Scientist: The target is an HxlR family transcriptional regulator from Rivihabitans pingtungensis: MSASPCTSACPVQTVVDLIQGKWTPQILRALLPGMCRFTCLRRQLPGISAKVLSQRLRELEAQGLLLRTVLPCVPPAVEYRLSASGAELADLLGSLYHFGVRHLNQHTRYAA

The starting design is a 79-residue minibinder: GPLDEPVGAAYYVDENGRRVAVSFVFDEDDDEYLYAYIYYEDEPEPKVERLSRDEVKAFMQEPDRELDEDGADLLAELN

Co-folded model of the target and the binder:
Amino acid sequence: MSASPCTSACPVQTVVDLIQGKWTPQILRALLPGMCRFTCLRRQLPGISAKVLSQRLRELEAQGLLLRTVLPCVPPAVEYRLSASGAELADLLGSLYHFGVRHLNQHTRYAA
Amino acid sequence: GPLDEPVGAAYYVDENGRRVAVSFVFDEDDDEYLYAYIYYEDEPEPKVERLSRDEVKAFMQEPDRELDEDGADLLAELN
Repeated sequence: MSASPCTSACPVQTVVDLIQGKWTPQILRALLPGMCRFTCLRRQLPGISAKVLSQRLRELEAQGLLLRTVLPCVPPAVEYRLSASGAELADLLGSLYHFGVRHLNQHTRYAA
Repeated sequence: GPLDEPVGAAYYVDENGRRVAVSFVFDEDDDEYLYAYIYYEDEPEPKVERLSRDEVKAFMQEPDRELDEDGADLLAELN
């Protein structure tokens, strides 16, 4: 990583952009235990519509964060798993989650 | 389009005794419609029909349809 100030291709900002999409962190984390089929992902993501999940999976595949495998059956069955990059990002999201929990616990004065 | 992710499937035997599998994909341009990709056991290429949500629901509820797990979830969502 360069010590220079970030430019239009700043690596930190690039990662922020990757994870700020709705459902993106949750999809990546849901795939950490292993590969899933479409239904498996939907069940782990209550409230996501089939259309939105389909769109997000296409986007994440295009970004190289997950891999789509078509199984040889009729109709074709599709499985999703993290790429190496996707797994690294999903692990980082776990660290962000834990930080968020600790931060909220330290700064939540009015919680009932 | 055929580049969209399949969201459910249904299976049946047609009037000629052929096994048929149907895979559904939302139309990217209008989510009131889905594309049905219809695979006949004796044909290498699927046929394609564009169906409304109501037409897909009616198709999947026919008594001789067997739904996969994704198909059962799709039918529940279309209700």

How does it sit?

Colleague: Every structure and outcome here is computed, and none is measured. The binder's Glu5, Pro6 and Val7 lie against the target's Arg68, Tyr80, Val78 and Phe38. Its strands cover the target loop around Pro75, and acidic residues on its second helix face the target's Thr39, Arg42 and Arg43.

Scientist: The first trial makes the binder replacements Glu5Met, Ala9Ile, Val25Tyr and Glu62Thr. Loop residue Glu5 salt-bridges target Arg68 and hydrogen-bonds to Tyr80, Ala9 grazes target Pro75, and the others lack steady contacts. Gain, loss or no change?

Colleague: A large predicted loss, with no reliable pose. Giving up Glu5's bonds without compensation may contribute. The starting design remains the parent, the design each trial builds on.

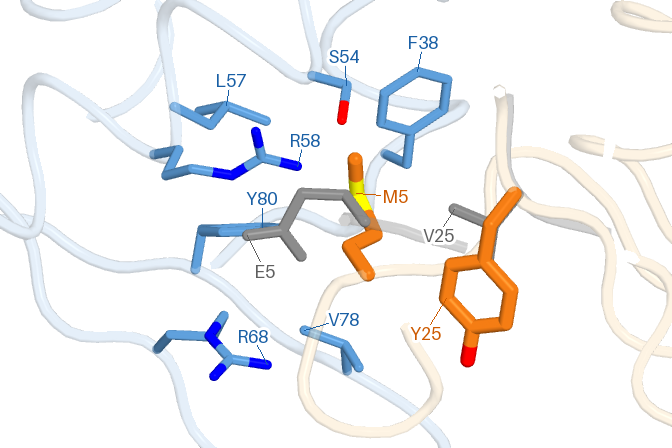
Glu5Met and Val25Tyr near target Phe38, Arg68 and Tyr80, with old side chains gray, new ones orange and target residues blue. Throughout, dashed lines are the polar contacts of just the one model drawn; the description keeps to bonds found in a majority of the models.

Scientist: Next come Glu5Phe, Pro6Glu, Val25Tyr and Glu69Asp. Pro6 rests on target Val78, while Glu69, on the second helix, brushes target Arg43. True or false: binding changes very little.

Colleague: False; predicted binding deteriorates. The binder's placement becomes uncertain, so contacts cannot tell us which replacement is responsible.

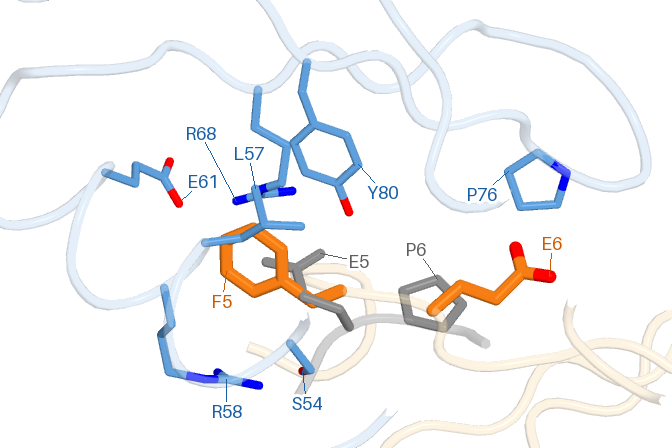
Glu5Phe and Pro6Glu near target Arg68, Pro76 and Tyr80.

Scientist: Pro6Tyr and Asp70Trp alter that same proline and a helix residue hydrogen-bonded to target Thr39. Which binds more tightly, variant or parent?

Colleague: The parent is predicted to. The variant has no dependable pose; perhaps the bulky rings fit poorly where small side chains sat.

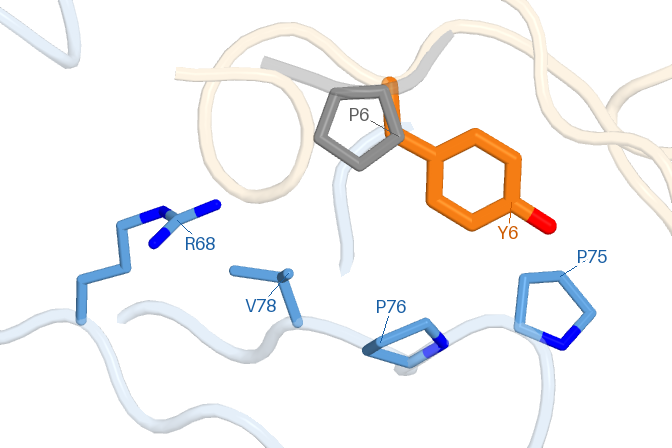
Pro6Tyr laid onto the parent's pose, near target Pro76 and Val78.

Scientist: Take Glu5Tyr, Val7Asp, Asp31Leu and Tyr39Trp. On the strands, Val7 touches target Phe38 and Tyr39 covers target Val74 through Pro76. Asp31 has no steady partner. Any binding penalty?

Colleague: Yes, a predicted penalty, and the pose is unresolved. Placing a charge against Phe38's nonpolar ring is one plausible cost among several.

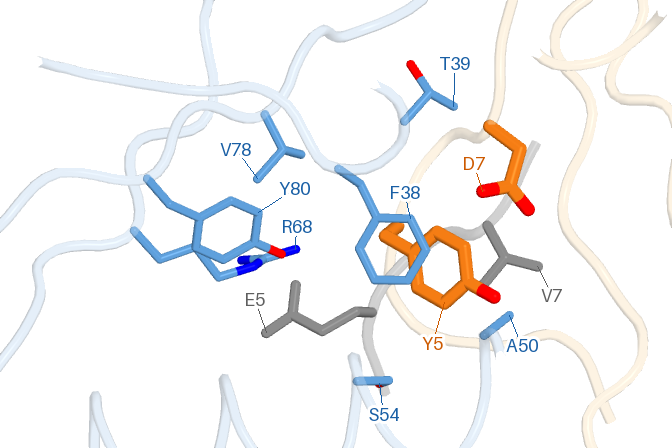
Glu5Tyr and Val7Asp near target Phe38, Arg68 and Tyr80.

Scientist: Ala9Gly and Glu69Phe change the residues that skim target Pro75 and Arg43. Which way does affinity move?

Colleague: Predicted affinity stays about level, so neither is kept. Phe69 leans on target Arg37, Gly9 has no steady contact, and Glu5 loses its hydrogen bond to target Tyr80. These effects may cancel.

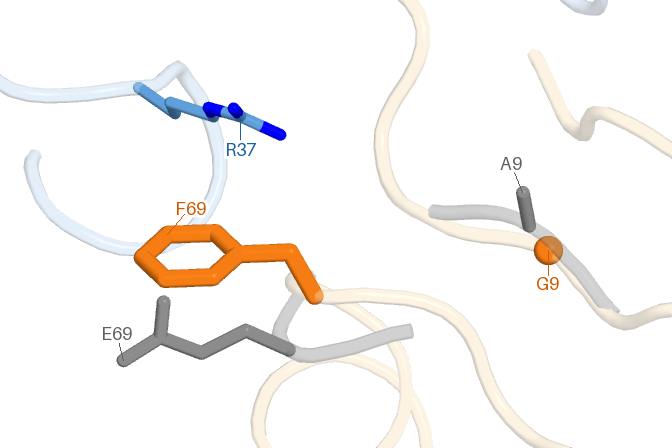
Glu69Phe and Ala9Gly with target Arg37, the parent laid onto the new pose.

Scientist: Loop residue Asp4 forms a salt bridge with target Arg58. Would Asp4Gly hurt?

Colleague: No, it is predicted to help, and this becomes the parent. The bridge goes, but Gly4's backbone hydrogen-bonds to target Arg68, and binder Glu77 settles against target Ser49 and Ala50. Glycine's flexibility probably lets the loop sit better.

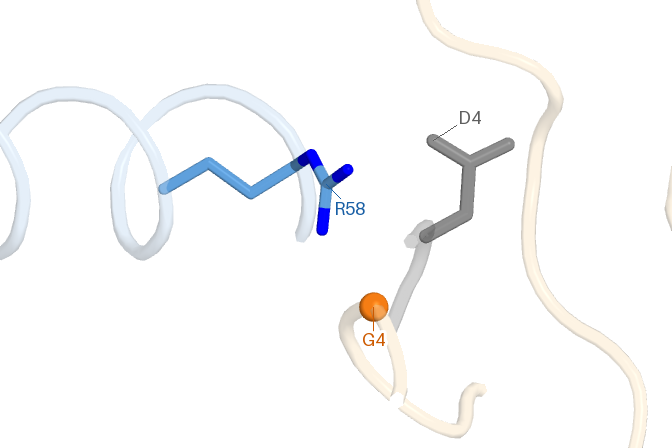
Asp4Gly beside target Arg58.

Scientist: Ala21Ile and Ser23Phe enlarge two strand residues lying on target Pro75. Gain, loss or no change?

Colleague: A large computed loss. Both still touch Pro75, but binder Tyr11 leaves it, and Glu69 leaves target Thr39. The added bulk may prop the surfaces apart.

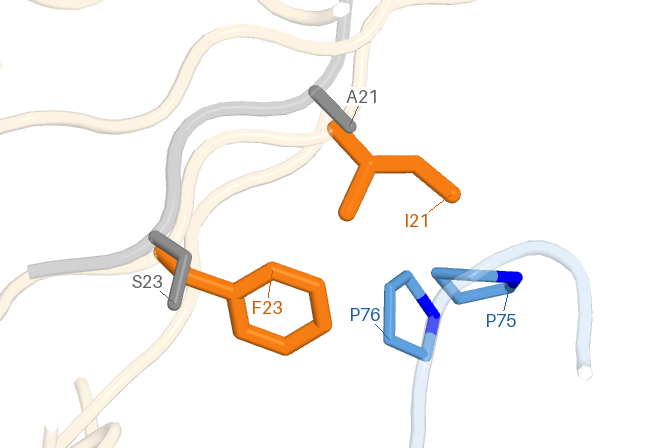
Ser23Phe and Ala21Ile beside target Pro75 and Pro76.

Scientist: Now Leu3Asp, Glu5Asp, Val7Phe and Glu69Gln. In this parent, Leu3 contacts target Arg68 and Pro76, Glu5 and Val7 keep their partners, and Glu69 salt-bridges target Arg43. True or false: binding hardly changes.

Colleague: False; modelled binding weakens. Asp5 preserves the polar bonds and Phe7 touches target Phe38 and Thr39, but Asp3 only grazes target Arg58 and Gln69 disengages. The contacts lost at positions 3 and 69 could explain it.

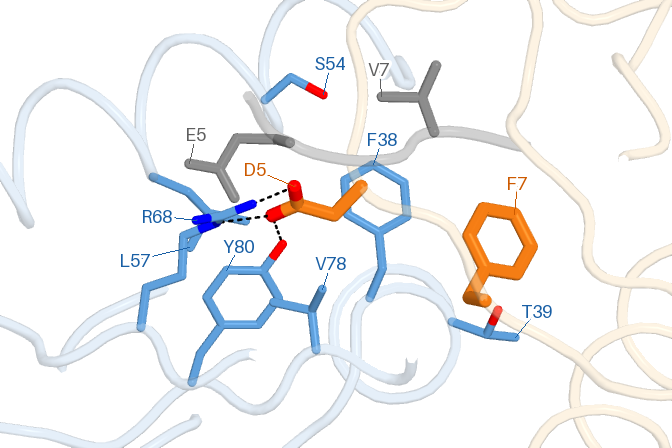
Glu5Asp and Val7Phe near target Phe38, Thr39, Arg68 and Tyr80.

Scientist: Consider Glu5Leu alone. Glu5 bonds to target Arg68 and Tyr80, but sits near the like charge of target Glu61. Which holds more tightly, variant or parent?

Colleague: The parent, by a wide predicted margin. The variant cannot be placed confidently. In this setting, relieving the repulsion apparently doesn't repay the lost bonds.

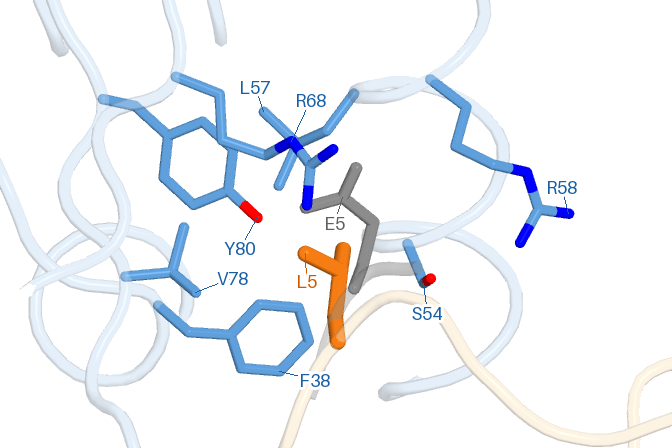
Glu5Leu near target Leu57, Arg68 and Tyr80.

Scientist: Glu69Asn and Glu77Asn neutralize two acids on the second helix. Glu69 pairs with target Arg43, and Glu77 hydrogen-bonds to target Ala50's backbone. Any penalty?

Colleague: Yes, a heavy predicted one. Asn69 makes no lasting contact, and Asn77 just brushes target Arg42. This basic patch likely favors glutamate's charge and reach.

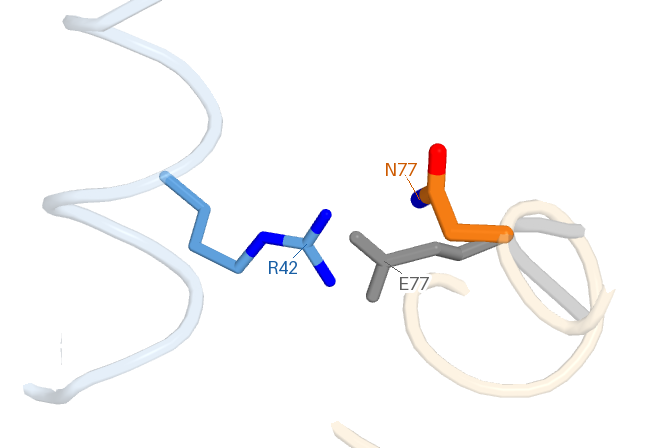
Glu77Asn near target Arg42, the parent laid onto the new pose.

Scientist: Glu5Leu returns with Glu32Asp, Tyr35Asn and Arg53Glu, at three positions without steady target contacts. Which direction does affinity take?

Colleague: Upward, in the prediction, and all four enter the parent. Leu5 nestles against target Leu57, Arg58 and Tyr80. Asp32, in a loop, and Glu53, on the first helix, both salt-bridge target Lys51. The backbones of binder Asp31 and Phe26 gain hydrogen bonds to target Lys51 and Arg58 respectively, though Glu28 loses its bridge to Arg58. Since leucine alone fares badly, its companions evidently matter, perhaps by anchoring Lys51.

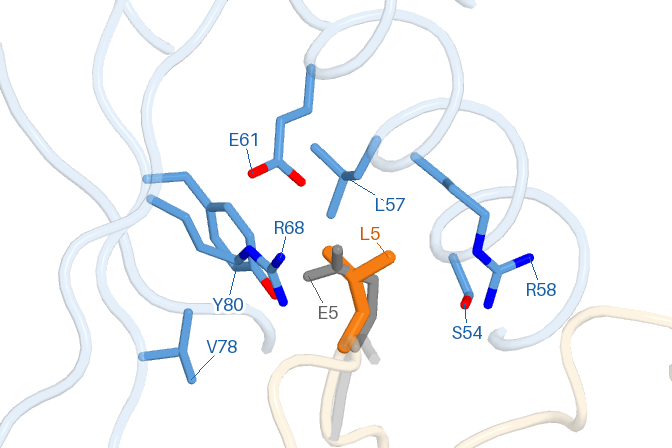
Glu5Leu among target Leu57, Arg58, Glu61 and Tyr80.

Scientist: Leu5Gly, Val7Leu, Asp31Glu and Asp73Glu change residues touching target Leu57, Phe38, Lys51 and Arg43, respectively. Would they hurt?

Colleague: Yes, they're predicted to hurt badly. Leu7 and Glu31 retain their partners, but Gly5 has no side chain to bury, and Glu73 loses the Arg43 salt bridge despite keeping its charge. Either loss could be responsible.

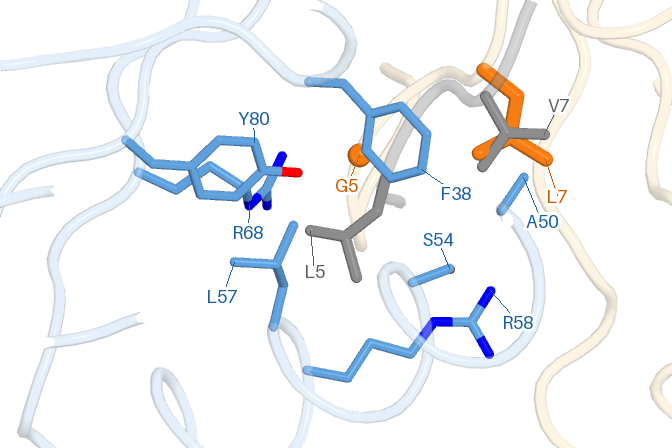
Leu5Gly and Val7Leu near target Phe38, Leu57 and Tyr80.

Scientist: Val7Phe by itself changes the valine against target Phe38. Gain, loss or no change?

Colleague: A large predicted loss, leaving no trustworthy pose. Aromatic rings can stack, but this parent probably lacks room for one there.

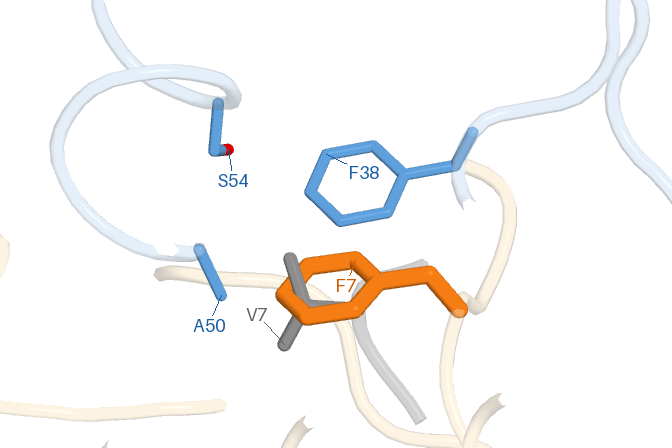
Val7Phe near target Phe38, Ala50 and Ser54.

Scientist: Glu15Asp shortens a loop residue with no steady target contact. True or false: binding changes very little.

Colleague: True, as modelled. Asp15 keeps the charge and also stays off the interface, which probably explains it. The parent stands.

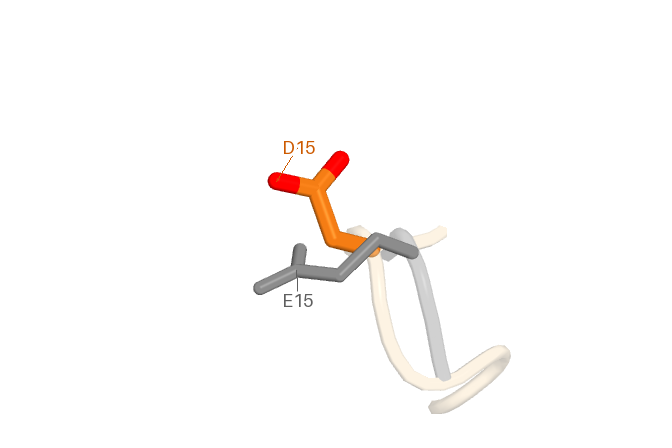
Glu15Asp, with no target residue close enough to draw.

Scientist: Then Leu5Val and Tyr11Glu. Leu5 touches target Leu57, Arg58 and Tyr80, while Tyr11, on the first strand, meets target Pro75. Does variant or parent bind more tightly?

Colleague: The variant is predicted to, and becomes the parent. Val5 sits against target Phe38, Ser54 and Leu57, while Glu11 has no stable contact. Compact valine may suit that largely nonpolar patch, though neither replacement is tested alone.

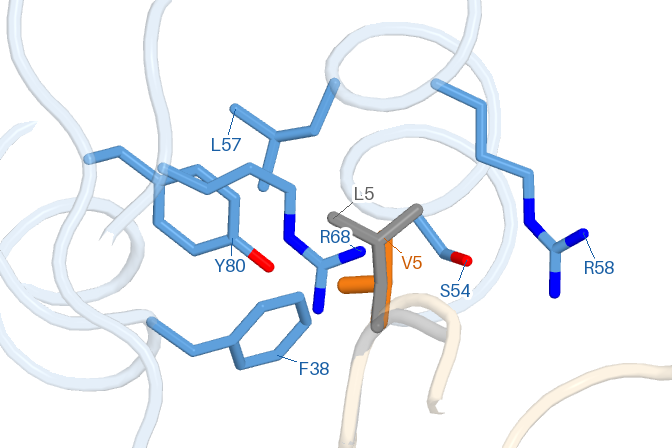
Leu5Val among target Phe38, Ser54 and Leu57.

Scientist: Consider Gly4Thr, Phe26Asp, Asp31Gln and Glu77Ser. Gly4 bonds to target Arg68, Phe26 lies on target Ala50 and Lys51, Asp31 also holds Lys51, and Glu77 pairs with target Arg42. Any penalty?

Colleague: Yes, a severe predicted penalty, with no clear pose. Several likely anchors change together, so the cost cannot be apportioned.

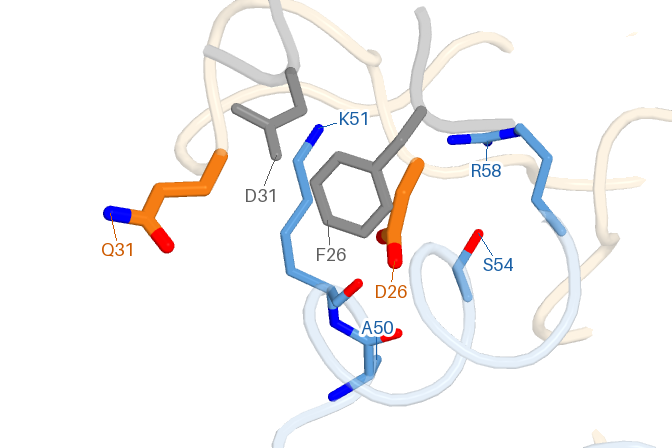
Phe26Asp and Asp31Gln near target Ala50, Lys51 and Arg58.

Scientist: Which design comes out best overall?

Colleague: The one carrying Asp4Gly, Glu5Val, Tyr11Glu, Glu32Asp, Tyr35Asn and Arg53Glu: GPLGVPVGAAEYVDENGRRVAVSFVFDEDDDDYLNAYIYYEDEPEPKVERLSEDEVKAFMQEPDRELDEDGADLLAELN

It is predicted to bind far better than the start, with a confidently modelled interface.

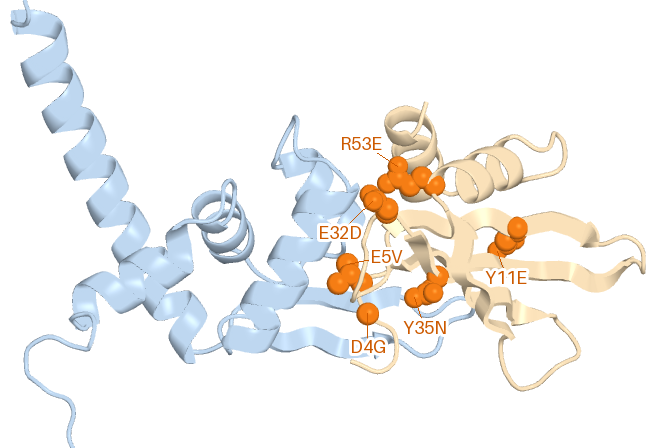
The final complex, with the target pale blue, the binder pale orange and side chains that differ from the start as orange spheres.

Scientist: So what does this target want from a binder?

Colleague: The predictions favor compact residues at its nonpolar patches: binder Val5 and Val7 against target Phe38, Pro6 on target Val78, and small Ala21 and Ser23 joining Tyr39 over target Pro75. Glycine suits binder position 4, whose backbone meets target Arg68, while Phe26 covers target Ala50 and Lys51.

They also favor acids facing the target's basic residues: binder Asp32 and Glu53 for Lys51, Glu69 and Asp73 for Arg43, and Glu77 for Arg42. Much of this rests on grouped replacements. The predictions argue against extra bulk at binder positions 6, 7, 21 and 23, against neutralizing Glu69 and Glu77 together, and against giving up Glu5's polar bonds without support elsewhere.